Substitutions in a nanobody designed against the flagellar hook-length control protein FliK

The starting design was a 120-residue nanobody modelled against strands and adjoining helices of FliK from Pseudomonadota. All structures and binding outcomes described here came from computation, and none was measured.

Target sequence: GNESADPATRAWRARFTLNVEPAGPVHALITLSGDKTFVRMWAERPATAQQLRDGVAELSQALARAELKPGDILVREGTPPQPAPPR

Starting design: QVQLQESGGGSVQAGGSLRLSCVASGSLAVVLFFDWYRQAPGKQRELVAGIFVVGITHYGDFVKGRFTISRDNAKNTVYLQMDSLKPEDTAVYYCAALALSKESGLGDYWGHGTQVTVSS

The predicted pose of the binder on its target:
């Protein structure tokens, strides 16, 4: 589910989990603060984490095309401390 | 607001191919995940395929390699290439998206569907 958001400050936080084969669980936390967008992703399977890392440039370009400034985009193996329920 | 519009549906003989497209537009920042679902008469809606913004894909078990999902992030468009079609694939196919809207953050969006009919 989504985290709380404050439209007046253009601050948004969203979490989601995708758990589909063959990727396995992928968790994401997306924070929009002002015009910057920060993305953290976790993949429980190493091959999936590598696919996410390989895709970071494409995600950064997608954000830039939408006139958002990409902040850090980080990919880790494992799970986040408090994963969101699957969507 | 974000809108999804499907196209490419139609009628085809068994063994044939179709390519569906779905374009996301509106106050859209990025589509994180596109899905295709289908619903045949008298059946529940079922997931056909999904694709994450970085290209990771998933397919329903019934697809068995016959369909290929892909996306063009520059055009905010998802495709479903459907090969070796069977009469059992006859259904309305729906595009769905998990997307960041510039106005409202993360949301779920659905298209209106496109009919696919496969004749034996």
């Amino acid at each position: 589910g989504n985290e709380s958001a404050d439209p007046a400050t253009r601050a948004w936080r969203a979490r989601f989990t995708l758990n589909v084969e063959p990727a396995g669980p992928v968790h994401a936390l997306i924070t929009l603060s002002g015009d910057k967008t920060f993305v953290r992703m976790w993949a429980e399977r190493p091959a999936t984490a590598q696919q996410l890392r390989d895709g970071v440039a494409e995600l950064s370009q997608a954000l830039a095309r939408a006139e958002l400034k990409p902040g850090d985009i980080l990919v880790r193996e494992g799970t986040p401390p408090q994963p969101a329920p699957p969507r | 607001q974000v809108q999804l519009q499907e196209s490419g549906g139609g009628s085809v003989q068994a063994g044939g191919s179709l390519r569906l497209s779905c374009v996301a537009s509106g106050s859209l920042a990025v589509v994180l995940f596109f899905d295709w679902y289908r619903q045949a008469p008298g059946k529940q809606r079922e997931l056909v395929a999904g694709i994450f913004v970085v290209g990771i894909t998933h397919y329903g078990d019934f697809v068995k390699g016959r369909f290929t999902i892909s996306r063009d992030n520059a055009k905010n468009t998802v495709y479903l290439q459907m090969d070796s079609l069977k009469p059992e694939d006859t259904a309305v196919y729906y595009c769905a998206a998990l997307a960041l809207s510039k106005e409202s953050g993360l949301g779920d969006y659905w298209g209106h569907g496109t009919q696919v009919t496969v004749s034996s």

Residues are numbered sequentially along each chain, not by an antibody scheme. Hydrophobic side chains from all three binder CDRs gathered around target strand residues Phe16 and Leu18, while CDR2 also lay against the helical stretch from Gln51 to Leu59. Binder framework residue Asn73 hydrogen-bonded to target Glu58, and binder Asp108 formed a salt bridge with target Arg87. Each step modified the running best.

Step 1. L28G/F52M replaced CDR1 Leu28, which grazed target Ala66, and CDR2 Phe52, which contacted target Phe16, Leu18, Met41 and Leu52. The change seemed to help predicted binding greatly and gave the new running best. Met52 met target Val26, while binder Val30 gained target Ala62, and binder Leu100 and Lys102 gained target Leu68. Although other contacts were lost, the smaller residues may have let the loops settle better; their separate effects were unresolved.

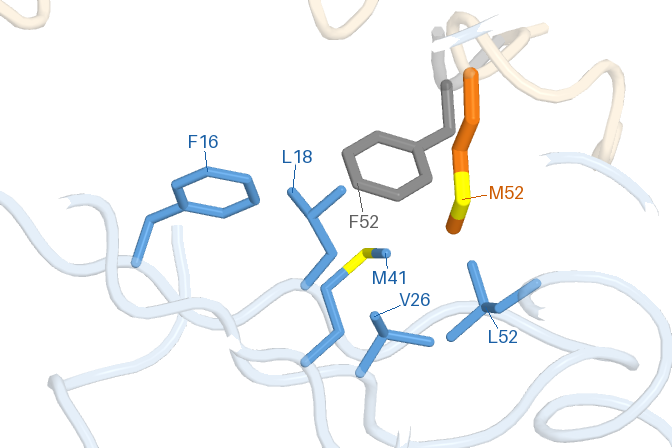
F52M with target Phe16, Leu18, Val26, Met41 and Leu52, showing the old side chain in gray, the new in orange and target residues in blue. Dashes in these pictures mark polar contacts in a single prediction; the text goes by what most predictions agree on, which may be fewer bonds.

Step 2. G105D/D108S altered CDR3 Gly105, marginally in contact with target Glu3 and Trp12, and Asp108, the partner of target Arg87. Following the substitutions, the complex showed impaired predicted binding, and both were discarded. Asp105 reached Trp12, but the salt bridge disappeared and binder Leu98 also lost Arg87. The missing charge pair was a plausible cause, although Asp105 may have contributed.

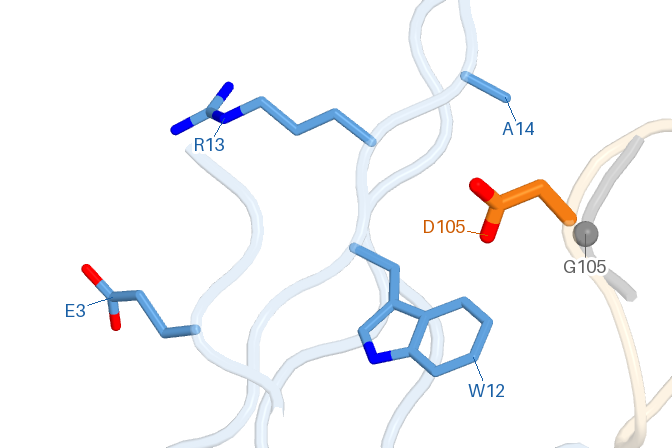
G105D with target Glu3, Trp12, Arg13 and Ala14.

Step 3. L100V shortened a CDR3 residue resting against target Trp12, Ile30 and Leu68. Computed binding held about steady versus the running best, which was retained. Val100 kept only Trp12, but binder Ser101 and Lys102 gained backbone hydrogen bonds to that residue and binder Leu32 reached target Ile30, perhaps compensating.

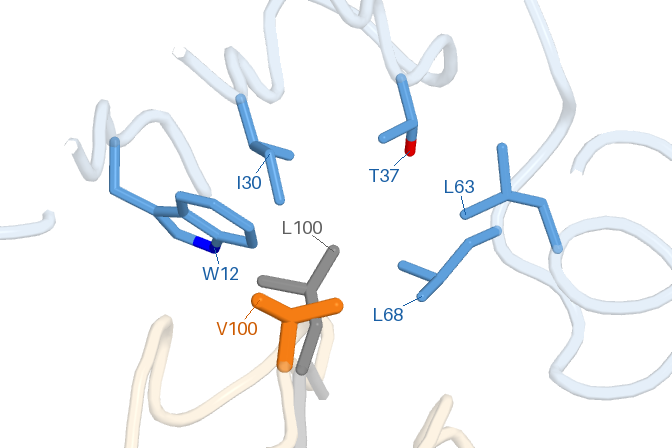
L100V with target Trp12, Ile30 and Leu68.

Step 4. L32Y/L100Q replaced binder Leu32, on target Phe16, and binder Leu100, on target Trp12, Ile30 and Leu68. The change seemed to hurt modelled binding severely and was dropped. The binder could not be placed reliably, so its contacts were unknown. Added bulk or polarity may have suited this hydrophobic surface poorly.

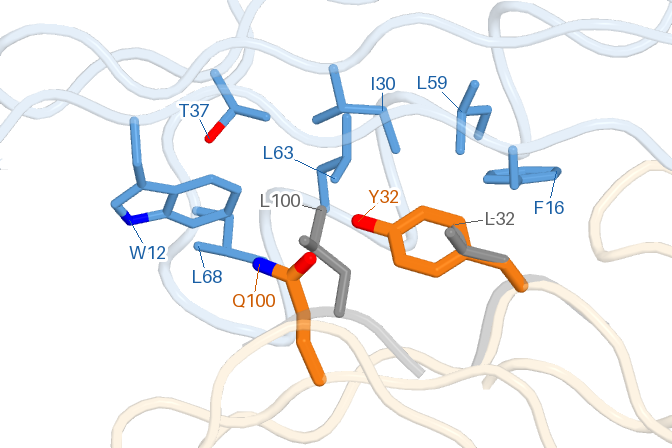
L32Y/L100Q laid onto the earlier pose, with target Trp12, Phe16, Ile30 and Leu68.

Step 5. A29S/V54P changed CDR1 Ala29, which brushed target Ala66, and CDR2 Val54, which lay on target Gly55. The complex then showed greatly impaired predicted binding, and the pair was rejected. Ser29 remained peripheral and Pro54 added target Leu52, so contacts did not explain the decline. Proline's restricted backbone may have strained CDR2.

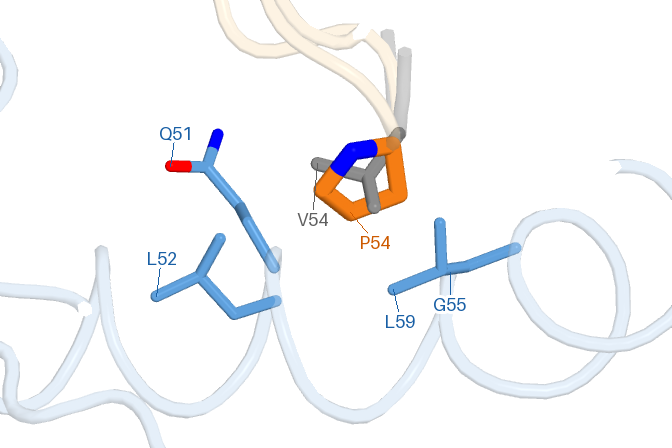
V54P with target Gln51, Leu52, Gly55 and Leu59.

Step 6. G28L/K102Y restored leucine at binder Gly28, beside target Ala66, and replaced CDR3 Lys102, which leaned on target Leu68. Predicted binding deteriorated sharply versus the running best, which stood. No dependable pose emerged. Either larger residue might have crowded this edge of the site.

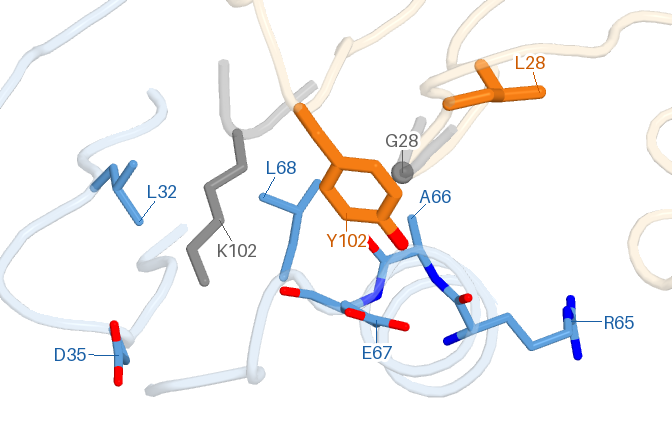
G28L/K102Y laid onto the earlier pose, with target Ala66, Glu67 and Leu68.

Step 7. L106Y enlarged a CDR3 residue seated on target Ala14 and Phe16. The change seemed to hurt computed binding and was not kept. Tyr106 hydrogen-bonded with target Gly1, Glu3 and Arg15 but left Phe16, and binder Leu100 lost target Trp12. The new polar contacts apparently did not repay the lost hydrophobic packing.

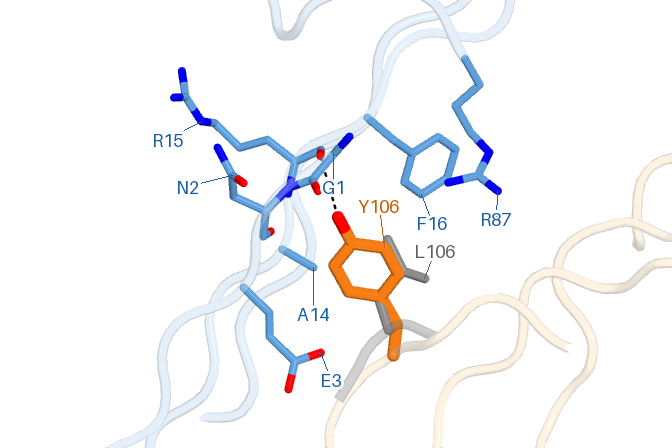
L106Y with target Gly1, Glu3, Ala14, Arg15 and Phe16.

Step 8. H58Y/G105L replaced CDR2 His58, on target Val20, and CDR3 Gly105, which skimmed target Glu3 and Trp12. Following these substitutions, the complex showed improved predicted binding, and the variant became the running best. Tyr58 spanned target Leu18 and Val20, while Leu105 contacted target Glu3, Trp12 and Leu32. Either or both may have helped by covering more nonpolar strand surface.

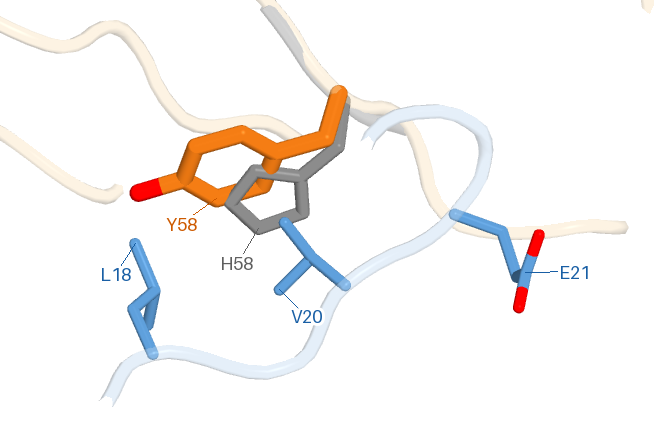
H58Y with target Leu18, Val20 and Glu21.

Step 9. L98W enlarged a CDR3 residue touching target Phe16 and Arg87. Modelled binding deteriorated versus the running best, so leucine stayed. Trp98 kept only Arg87, binder Leu105 and Leu106 lost target Glu3, and binder Ala74 lost target Arg65. The bulky indole may have shifted the binder's seating.

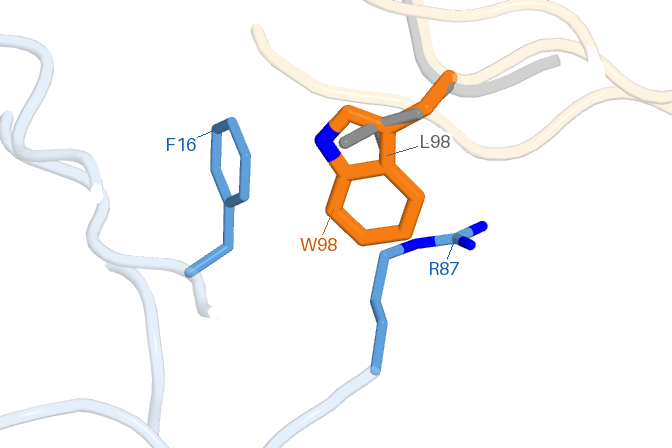
L98W with target Phe16 and Arg87.

Step 10. S104E added a charge at CDR3 Ser104, which scarcely reached target Glu3. The change seemed to do essentially nothing to predicted binding and was not adopted. Glu104 was equally peripheral, probably leaving its charge in solvent.

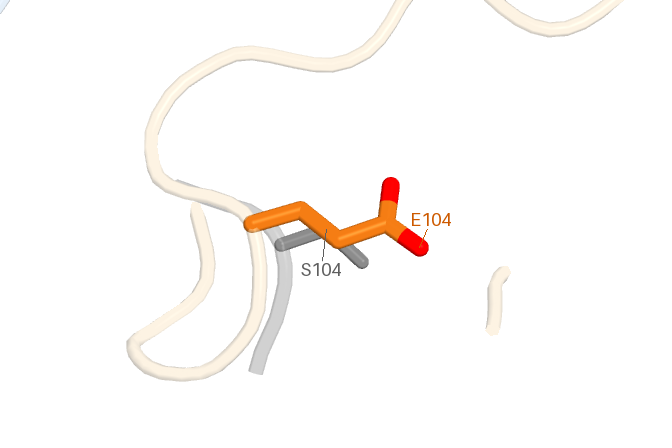
S104E, with no target residue close enough to be drawn.

Step 11. G28S/S101Y altered binder Gly28, lightly touching target Ala66 and Leu68, and binder Ser101, lightly touching Leu68. Afterwards, the complex showed severely impaired computed binding, and neither was kept. Ser28 settled against Ala66, Tyr101 made little contact, and binder Leu106 lost its backbone hydrogen bond to target Glu3. These modest differences did not readily explain so large a decline.

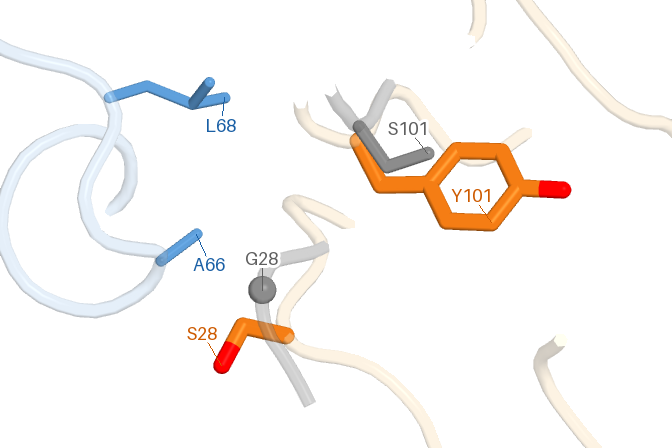
G28S/S101Y with target Ala66 and Leu68.

Step 12. L100K introduced a charge where binder Leu100 contacted target Ile30 and Leu68. Predicted binding deteriorated greatly versus the running best, and leucine was retained. The pose was uncertain, but the cost of burying a charge would fit both the tolerance of valine and the decline of the glutamine-containing variant.

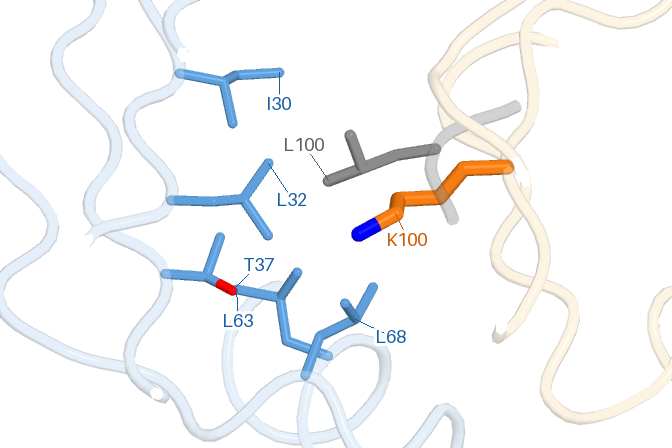
L100K laid onto the earlier pose, with target Ile30, Leu63 and Leu68.

Step 13. F33I replaced a CDR1 ring lying against target Phe16, Leu18 and Arg87. The change seemed to help modelled binding and was carried into the running best. Ile33 kept Phe16 and Leu18 without Arg87, and binder Val54 gained target Leu59. A more compact hydrophobic residue may have let CDR2 approach the helix.

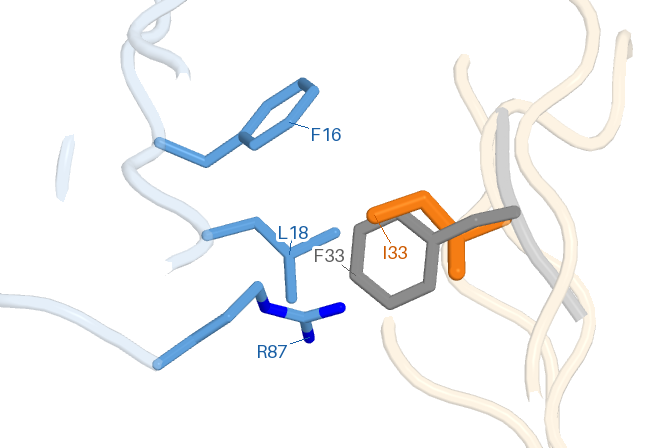
F33I with target Phe16, Leu18 and Arg87.

Step 14. I56Y/L106N changed CDR2 Ile56, on target Gln51 and Leu52, and CDR3 Leu106, which touched target Ala14 and Phe16 and made a backbone hydrogen bond to Glu3. Following the substitutions, the complex showed much weaker predicted binding, and both were dropped. Tyr56 exchanged Leu52 for target Pro22 and Ala23, while Asn106 kept only Ala14. Lost hydrophobic packing at either site probably outweighed the gains, including a salt bridge from binder Asp35 to target Arg87.

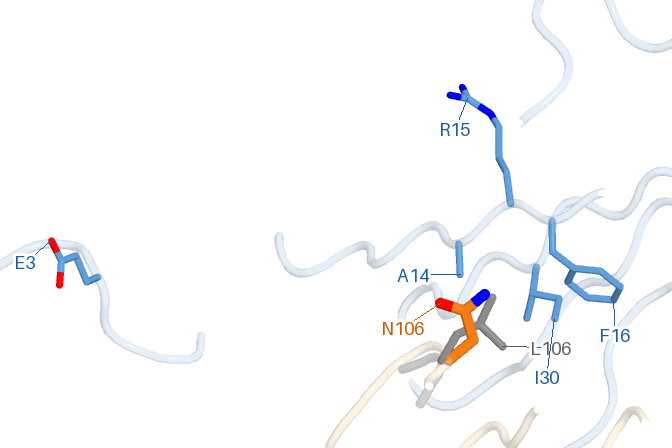
L106N with target Glu3, Ala14 and Phe16.

Step 15. L98H/L106V replaced two CDR3 leucines that shared target Phe16. Computed binding deteriorated versus the running best, which was unchanged. His98 preserved contact with target Phe16 and Arg87, whereas Val106 lost Phe16, as tyrosine and asparagine had. Valine may have been too short, although histidine's polarity could also have mattered.

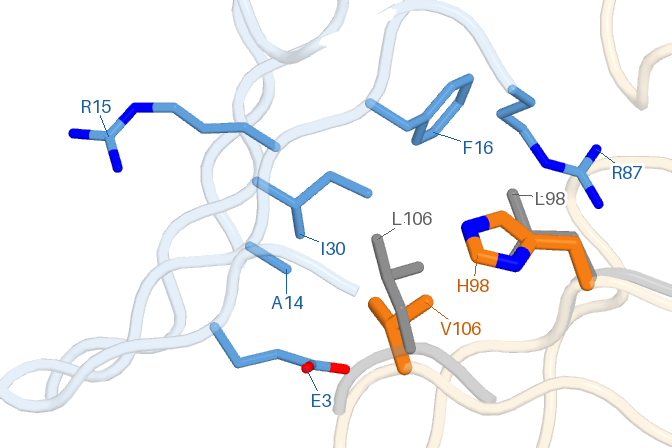
L98H/L106V with target Glu3, Ala14, Phe16 and Arg87.

Step 16. I33N/I56V altered binder Ile33, on target Phe16 and Leu18, and binder Ile56, on target Gln51 and Leu52. The change seemed to hurt predicted binding and was discarded. Asn33 only grazed Leu18, and Val56 kept Gln51 alone, suggesting too little nonpolar contact at one or both sites.

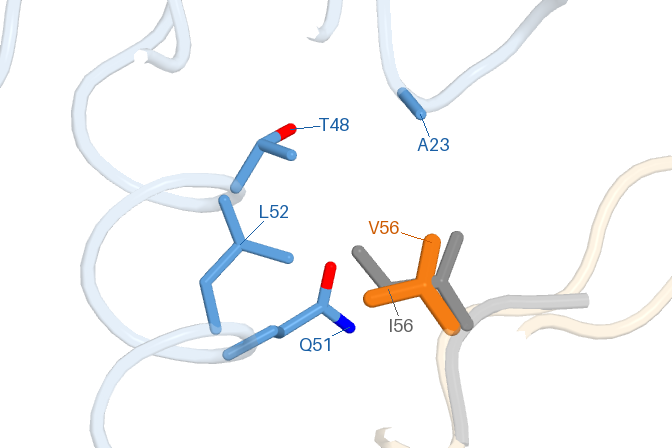
I56V with target Ala23, Thr48, Gln51 and Leu52.

Step 17. Y58G/L98W replaced binder Tyr58, across target Leu18 and Val20, and binder Leu98, against target Phe16 and Arg87. The resulting complex showed greatly impaired modelled binding, and the pair was rejected. Gly58 made only glancing contacts, while Trp98 this time kept both partners. L98W alone had cost less in an earlier background, so removing the tyrosine ring probably added to the loss.

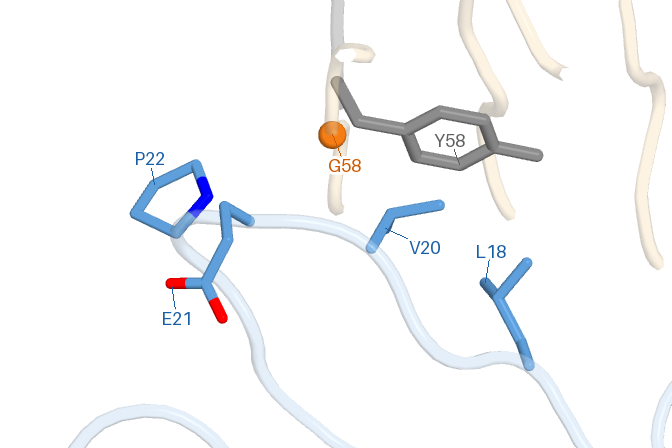
Y58G with target Leu18, Val20, Glu21 and Pro22.

The overall best design arose at step 13 and carried L28G/F33I/F52M/H58Y/G105L. Its predicted binding was far better than that of the start, and its interface was modelled with confidence.

Final design: QVQLQESGGGSVQAGGSLRLSCVASGSGAVVLIFDWYRQAPGKQRELVAGIMVVGITYYGDFVKGRFTISRDNAKNTVYLQMDSLKPEDTAVYYCAALALSKESLLGDYWGHGTQVTVSS

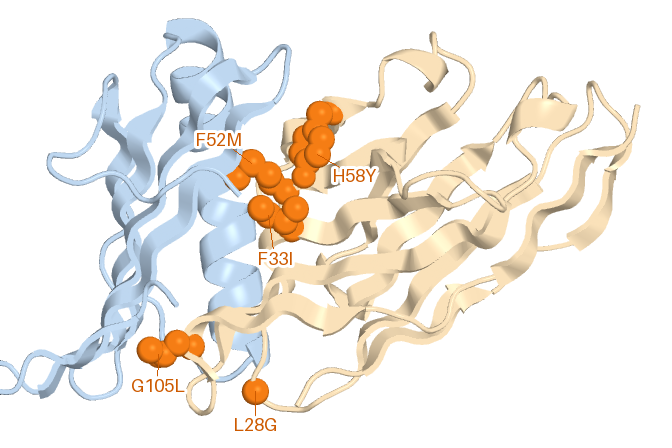
The final complex, with the target pale blue, the binder pale orange and side chains differing from the start as orange spheres.

Overall, the predictions favored medium-sized aliphatic residues around target Phe16 and Leu18, supplied by binder Leu32, Ile33, Leu98 and Leu106, and leucine or valine at binder position 100. Binder Tyr58 and Leu105, introduced together, extended coverage of the strands, while Val54 and Ile56 covered the helical side. The favored design also had the smaller Gly28 and Met52, neither tested alone, and kept the polar links from binder Asn73 to target Glu58 and binder Asp108 to target Arg87. The predictions disfavored lysine at binder position 100, tryptophan at 98 and replacements at 106 that gave up target Phe16, even for extra hydrogen bonds. With less certainty, because the substitutions were paired, they also disfavored proline at 54, a side chain at 28, tyrosine at 32, 56, 101 or 102, a polar residue at 33, and removal of Tyr58 or Asp108.